Side-chain replacements in a nanobody against a Bacteroidota DNA repair protein

The target is a DNA repair protein from Bacteroidota: MTYKIPTQVTEVKMVYYNKVKAADRPQVKSSFDAYEILAANWDEGTINLYEEFFILLLDRASRVMGRYPVSQGGVAGTVVDAKIIFAAALKCRASSLILAHNHPSGQLRASQADIALTNKLVKAGELLDILVLDHLILSPEGGYLSFADEGMI

The starting nanobody, numbered sequentially along its chain: EVQLVESGGGVVQPGGSLRLSCAASGFTFSLSTMYWYRQAAGIERELIASINVDGRTHYVDSVKGRFTISRDNSENTMYLQMNSLRAEDTGLYYCAAVVPDDGEPSYRSQKMYWGQGTLVTVSS

Here is the predicted structure of the unmutated complex.
Amino acid sequence: MTYKIPTQVTEVKMVYYNKVKAADRPQVKSSFDAYEILAANWDEGTINLYEEFFILLLDRASRVMGRYPVSQGGVAGTVVDAKIIFAAALKCRASSLILAHNHPSGQLRASQADIALTNKLVKAGELLDILVLDHLILSPEGGYLSFADEGMI
Amino acid sequence: EVQLVESGGGVVQPGGSLRLSCAASGFTFSLSTMYWYRQAAGIERELIASINVDGRTHYVDSVKGRFTISRDNSENTMYLQMNSLRAEDTGLYYCAAVVPDDGEPSYRSQKMYWGQGTLVTVSS
Repeated sequence: MTYKIPTQVTEVKMVYYNKVKAADRPQVKSSFDAYEILAANWDEGTINLYEEFFILLLDRASRVMGRYPVSQGGVAGTVVDAKIIFAAALKCRASSLILAHNHPSGQLRASQADIALTNKLVKAGELLDILVLDHLILSPEGGYLSFADEGMI
Repeated sequence: EVQLVESGGGVVQPGGSLRLSCAASGFTFSLSTMYWYRQAAGIERELIASINVDGRTHYVDSVKGRFTISRDNSENTMYLQMNSLRAEDTGLYYCAAVVPDDGEPSYRSQKMYWGQGTLVTVSS
């Protein structure tokens, strides 16, 4: 008696298209550098409107390999999924990352949710050898808070 | 030991000007990003201006065009020129520096240090 075993499977393929030469990638040595890159690339039409969560993916020389949107749109309670963050980081073989989100109100203060999320992501990064270097909060009025500068990481 | 000493605060009328100084010692000033923060009564202190090691600057909207941050690496001193002062500029002004722990700049090995603050009062 012979079973007919299904043999067709879904194939998974992962890609990363790097369109910026390594020498032309901005280098991030401080929260100031990270803020400049994030602010220059943040949509002026949404920074006042709702919270958005991005990551900067960095190579071993602390150059930006990419900027990845993790969450866009949600006023409150939008869950940032660690699996999405680290899938992107692993795919581009990032050595480290920087977390960033905006507060539409302009308030530069970390909520308990921001702190809990950051601690979770730092622990996941430690397990994967992908360091979470910082978490920046951006104001639409200019300025930022850095978890690293404030001793929160 | 890292020290940041602010000076230049005082009482000024609206529309007036003040120049704040922050004298730094105990670290390599030229390798540190420098900041001015302001704290009004009953409010958390807020970042108002920053200057990177290569002289690039950022300002919050409330001071942009009125305040100018600068640094003199030969004198280990940062400045804040405050023009067209308003009543809402009243507060305690803090100098801050991000300093590498081991003299080697690295995102993970830097700490933020604070001065004691200098009081600016804008009143009629």

All structures and changes in binding described here are computed predictions, not measurements.

What happens when the binder takes T33I in CDR1 together with S50G in CDR2? Predicted affinity rises sharply. Both original residues rest against target F32. Isoleucine keeps that contact with a more hydrophobic side chain, while glycine only grazes the ring. Binder Y35 now packs against target F32 and Y144, and binder H58 against target G142, though binder R56 leaves F32. The ring may fit better in a roomier, less polar pocket, but this candidate cannot divide the credit between the replacements. It becomes the template, the design on which further replacements are made.

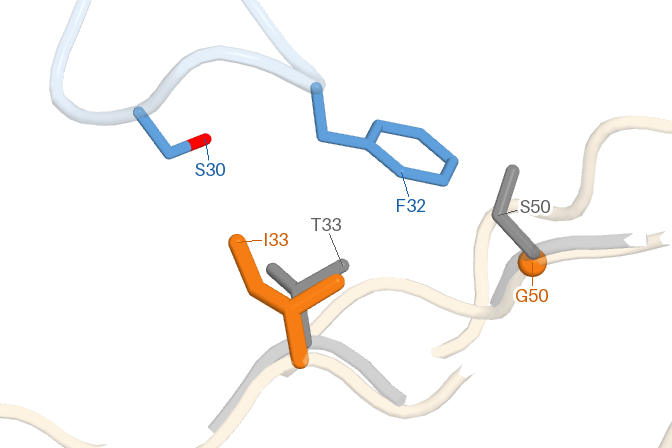
T33I and S50G near target S30 and F32, with old side chains in gray, new ones in orange and target residues in blue. These views use one predicted model apiece and draw its polar contacts as dashes; the text follows the consensus of the predictions, so the two can differ.

How does P100Y in CDR3 fare? The candidate ranks better. Proline has no lasting contact with the target, and tyrosine merely brushes target S30. Elsewhere, binder Q110 gains target A148, while binder Y107 loses packing against target V28 and S31. These contacts do not clearly explain the gain, although removing a rigid proline may let the loop settle differently. P100Y joins T33I and S50G in the template.

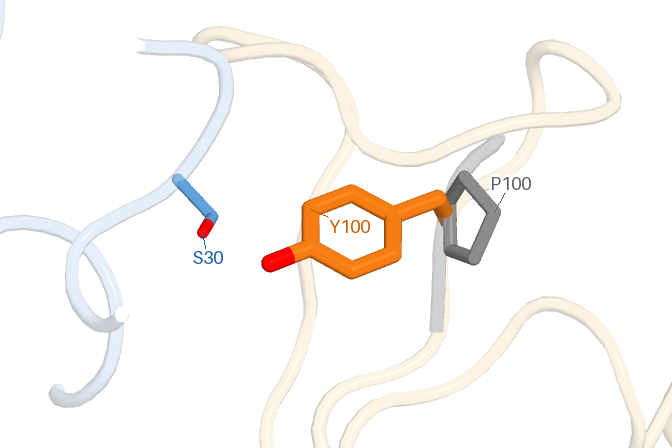
P100Y beside target S30.

What comes of pairing Y100H with R108M, both in CDR3? This candidate is expected to be a much weaker binder than the template. The faint contact at position 100 moves from target S30 to K29, and methionine lies against target L131 where arginine lay against L133. Binder Q110 gains a hydrogen bond to target D149 but leaves A148, and binder V98 loses its contact with D149. Either replacement could be responsible, and neither is kept.

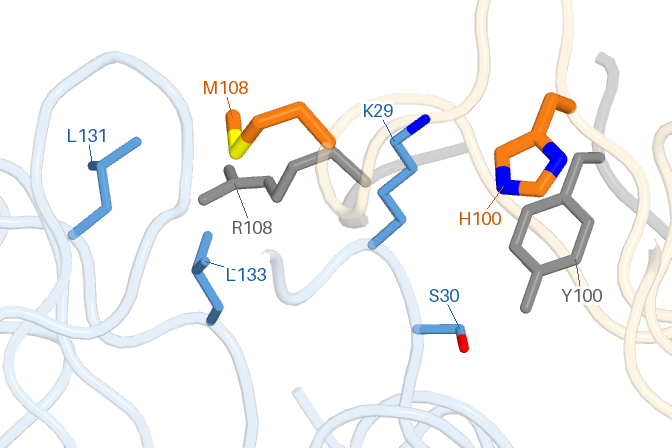
Y100H and R108M with target K29, S30, L131 and L133.

Does H58Y in CDR2 change the ranking? Yes, it ranks worse. Histidine sits against target F32, Y35 and G142 and hydrogen-bonds to the G142 backbone. Tyrosine keeps target F32 and Y35 and reaches Y144, but gives up G142 altogether. The smaller ring probably places a nitrogen where that backbone can use it, which added aromatic contact does not seem to repay. H58 stays.

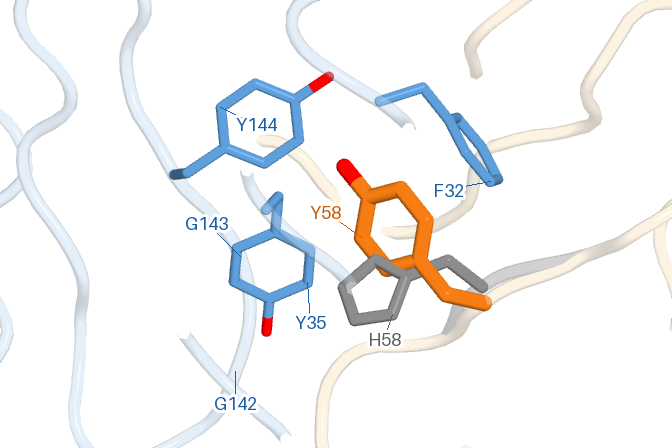
H58Y among target F32, Y35, G142, G143 and Y144.

What if N52K in CDR2 is combined with P105Y in CDR3? The pair is computed to be highly unfavorable. In the template, N52 lies against target F32 and hydrogen-bonds to D33, while P105 only skims target K29 and S30. The candidate cannot be placed reliably on the target, so there are no new contacts to read. Lysine might seem a natural partner for the acidic D33, but its effect cannot be separated from that of P105Y. Both are dropped.

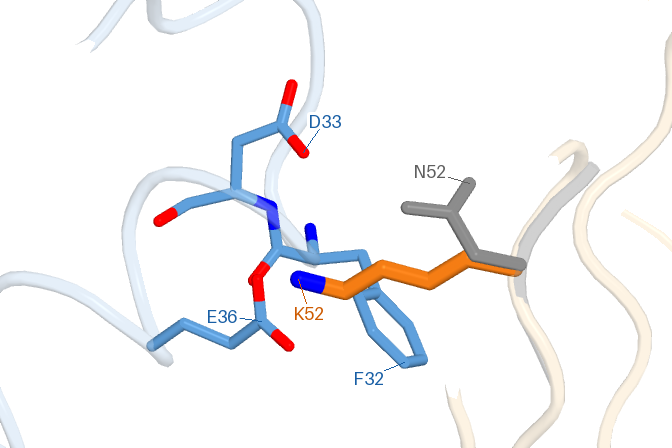
N52K, overlaid on the template's pose, with target F32, D33 and E36.

How does the template respond to G50S, which restores the starting serine in CDR2? Predicted affinity falls steeply. Glycine makes only glancing contact with target F32, and with serine no dependable binding arrangement emerges. This isolates position 50 and shows that glycine matters in the present template, perhaps because even a small side chain crowds F32 once binder I33 is in place. The separate value of I33 remains unknown, and G50 is retained.

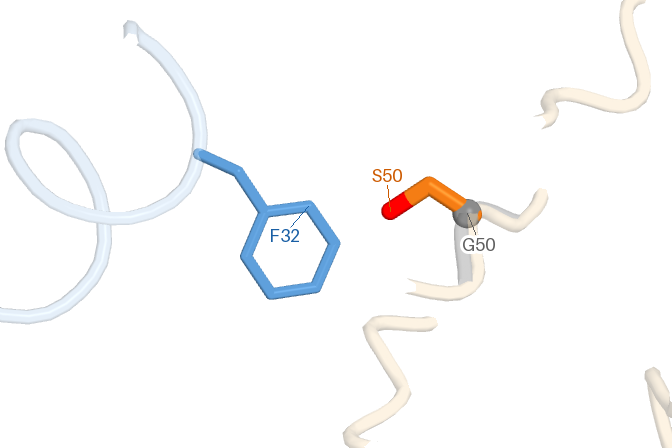
G50S, overlaid on the template's pose, beside target F32.

What does Y107K do in CDR3? The candidate ranks far worse. Tyrosine nestles among target K29, S30, I98, L133, D134 and A148, with hydrogen bonds to D134 and the S31 backbone. With lysine, the binder's position on the target becomes uncertain. A flexible, charged chain presumably cannot stand in for a broad ring in this partly hydrophobic site, even with an aspartate nearby. The template keeps Y107.

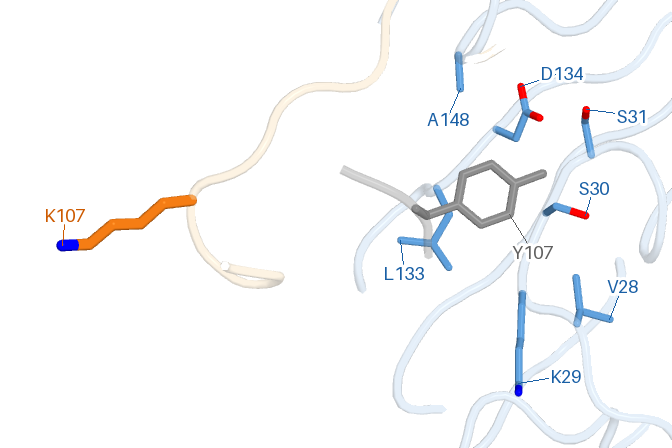
Y107K, overlaid on the template's pose, among target V28, K29, S30, S31, L133, D134 and A148.

And what about Y107F at the same position? Predicted affinity is essentially unchanged. Lacking the hydroxyl, phenylalanine loses the hydrogen bonds to target S31 and D134. It keeps most of the packing, giving up target A148 while adding V28 and S31. Read alongside the lysine result, this suggests that the ring supplies most of the position's value. With no clear gain, tyrosine remains.

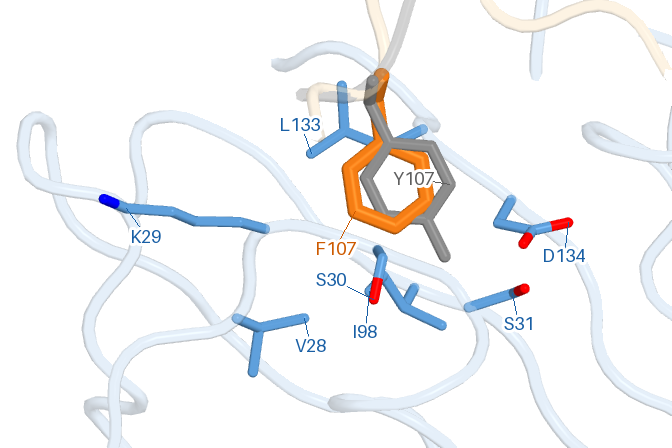
Y107F among target V28, K29, S30, S31, I98, L133 and D134.

Where does Y35L, in the binder's CDR1, leave the design? It is expected to be a far weaker binder. The tyrosine touches target F32 and Y144 and hydrogen-bonds to the latter, whereas the leucine candidate yields no trustworthy model of the complex. Leucine is hydrophobic but shorter and has no hydroxyl, so it probably cannot bridge these aromatic residues. It is set aside.

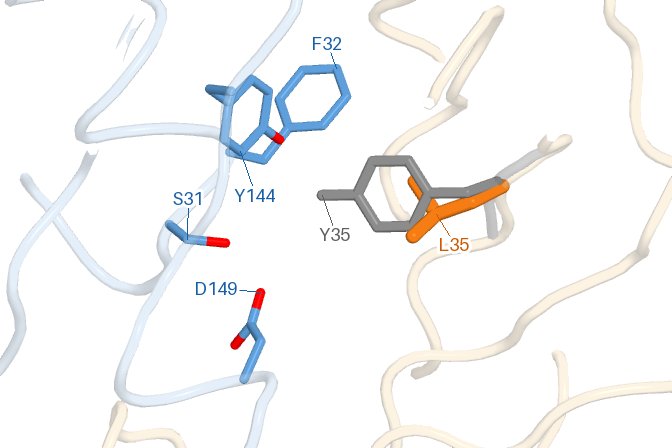
Binder Y35L, overlaid on the template's pose, with target S31, F32, Y144 and D149.

What follows from N52Y in CDR2? The replacement is computed to be strongly unfavorable. Tyrosine still meets target F32, but trades the hydrogen bond to D33 for contact with Y144 and a bond to its backbone, and the binder shifts on the target. Binder Y35 and Y37 now hydrogen-bond to target D149 and E150 respectively, and binder D54 reaches target F32. However, binder Y35 stops packing against F32 and Y144, and binder L47 leaves Y144. The bulky ring seems to force a poorer overall fit, so N52 stays.

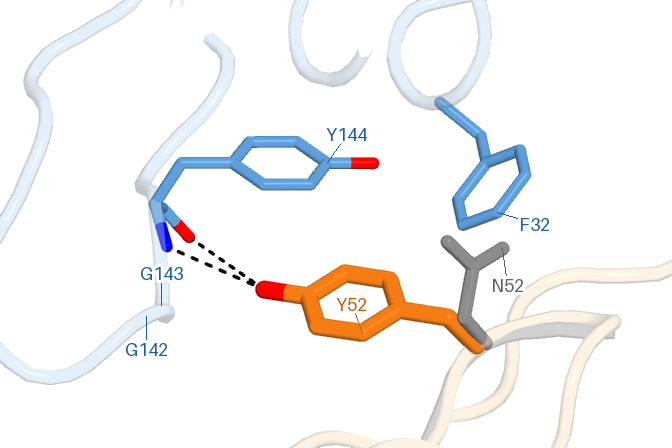
N52Y, with the template laid onto the new pose, near target F32, G142, G143 and Y144.

How does the binder fare with Y35W in CDR1? It ranks far worse. Tryptophan preserves contact with target F32 and Y144 but loses the hydrogen bond to Y144, while binder Q110 gains one to target D149. Since leucine also fares badly, hydrophobicity alone appears insufficient here, and the site probably favors tyrosine's particular shape and hydroxyl. The template is unchanged.

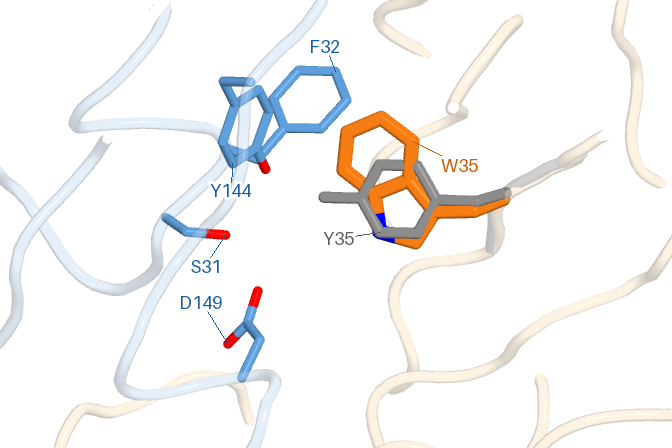
Binder Y35W with target S31, F32, Y144 and D149.

What is the effect of N52P in CDR2? Predicted affinity falls by a wide margin. Proline stays against target F32 but cannot supply asparagine's hydrogen bond to D33, and it may strain the backbone. Binder R56 gains packing against target F32 and E36, while binder V98 and Q110 lose target D149 and A148 respectively. Every candidate that replaces N52 ranks far worse, which suggests a need for a compact polar side chain. Asparagine is kept.

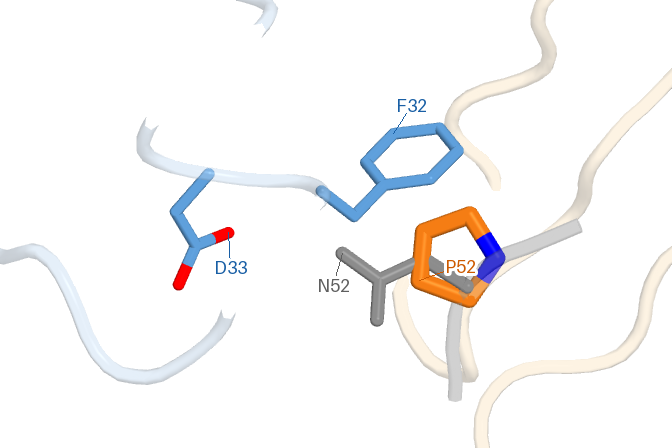
N52P beside target F32 and D33.

Does L31I in CDR1 make a difference? It does, and the candidate is expected to be a much weaker binder. Neither leucine nor isoleucine holds a stable contact with the target. Binder Y107 gains packing against target S31 and binder Q110 loses target A148, but these small changes do not explain so large a drop. Isoleucine branches closer to the backbone and might alter the loop's shape. L31 remains.

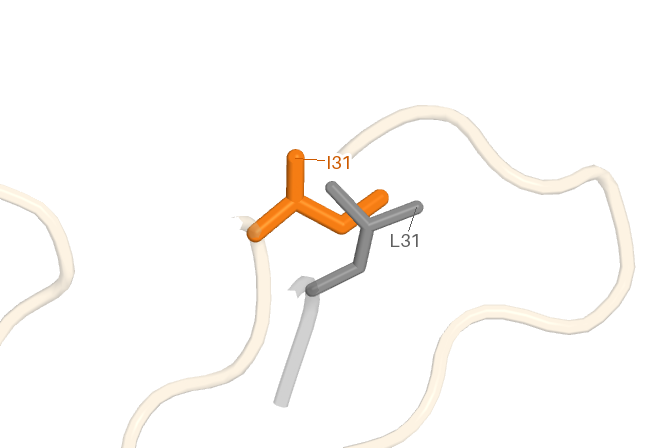
L31I in the binder, with no target residue near enough to be drawn.

What does Q110Y bring to CDR3? It is computed to be very unfavorable. Glutamine rests against target A148, whereas tyrosine lies against target S30 and hydrogen-bonds to D149 and the S31 backbone. Binder Y100 also gains a bond to the target K29 backbone, and binder Y107 exchanges target A148 for packing against V28 and S31. Meanwhile, binder Y35 and V98 lose their packing against target Y144 and D149 respectively. The new hydrogen bonds may cost more in disturbed packing than they return, and the replacement is not carried forward.

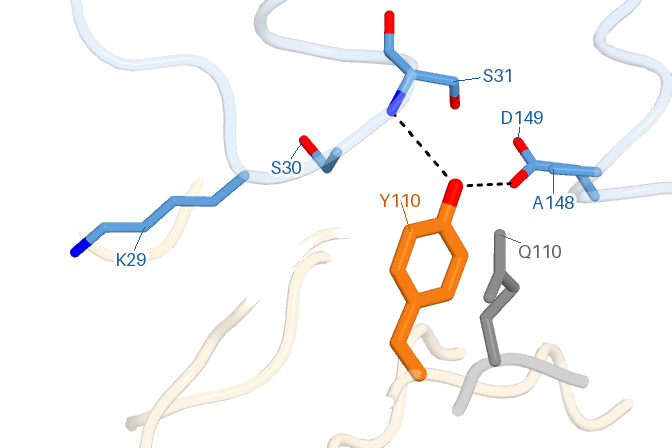
Q110Y among target K29, S30, S31, A148 and D149.

How does V98H in CDR3 compare with the template? It ranks about level. Histidine keeps valine's contact with target D149 and adds a hydrogen bond to it. Binder R45 gains a salt bridge to target E150, and binder Y107 gains target V28 and a backbone hydrogen bond with K29. Against that, binder Y35 loses its hold on target Y144, and binder E44 loses its salt bridge to target R109. Gains and losses plausibly cancel, and valine stays.

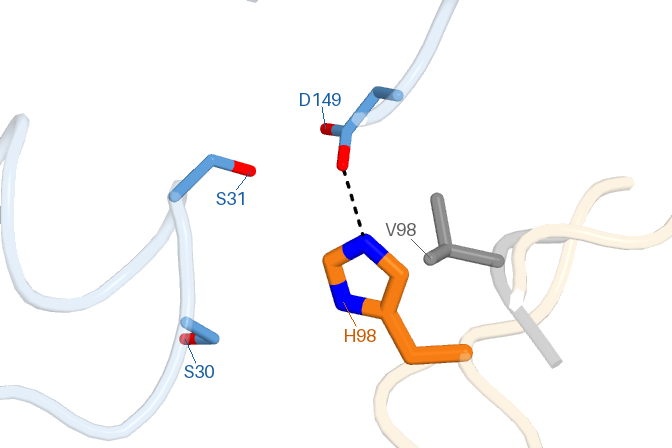
V98H with target S30, S31 and D149.

The best design overall carries T33I, S50G and P100Y. It ranks far better than the starting nanobody, and its interface is predicted with confidence.

Its sequence is: EVQLVESGGGVVQPGGSLRLSCAASGFTFSLSIMYWYRQAAGIERELIAGINVDGRTHYVDSVKGRFTISRDNSENTMYLQMNSLRAEDTGLYYCAAVVYDDGEPSYRSQKMYWGQGTLVTVSS

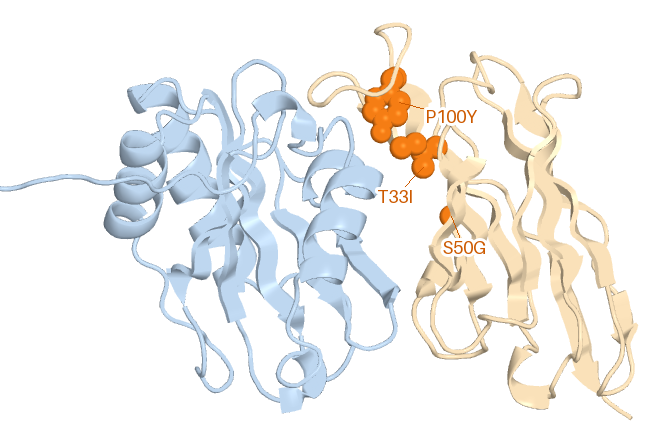
The final complex, with the target in pale blue, the binder in pale orange and the replacements T33I, S50G and P100Y as orange spheres.

The predictions favor a binder that fits closely around target F32 and Y144. That means glycine at binder position 50, apparently to leave room, and tyrosine at 35 to touch both rings and hydrogen-bond to Y144. Isoleucine at 33 is compatible with this fit, though untested alone. Asparagine at 52 and histidine at 58 each combine contact with F32 and a hydrogen bond, to target D33 and the G142 backbone respectively. Binder R56 adds modelled salt bridges to target D33 and E36, and binder L47 covers Y144, although neither is varied.

In CDR3, the predictions favor an aromatic ring at 107, either tyrosine or phenylalanine, against target I98 and L133, and they prefer tyrosine to proline at 100. Position 98 accepts valine or histidine beside target D149. They disfavor serine at 50, leucine or tryptophan at 35, tyrosine or proline at 52, tyrosine at 58 or 110, lysine at 107, and even isoleucine at 31, away from the contact surface. Across these candidates, extra bulk or new hydrogen bonds bring no predicted gain when they disturb the binder's packing against target Y144.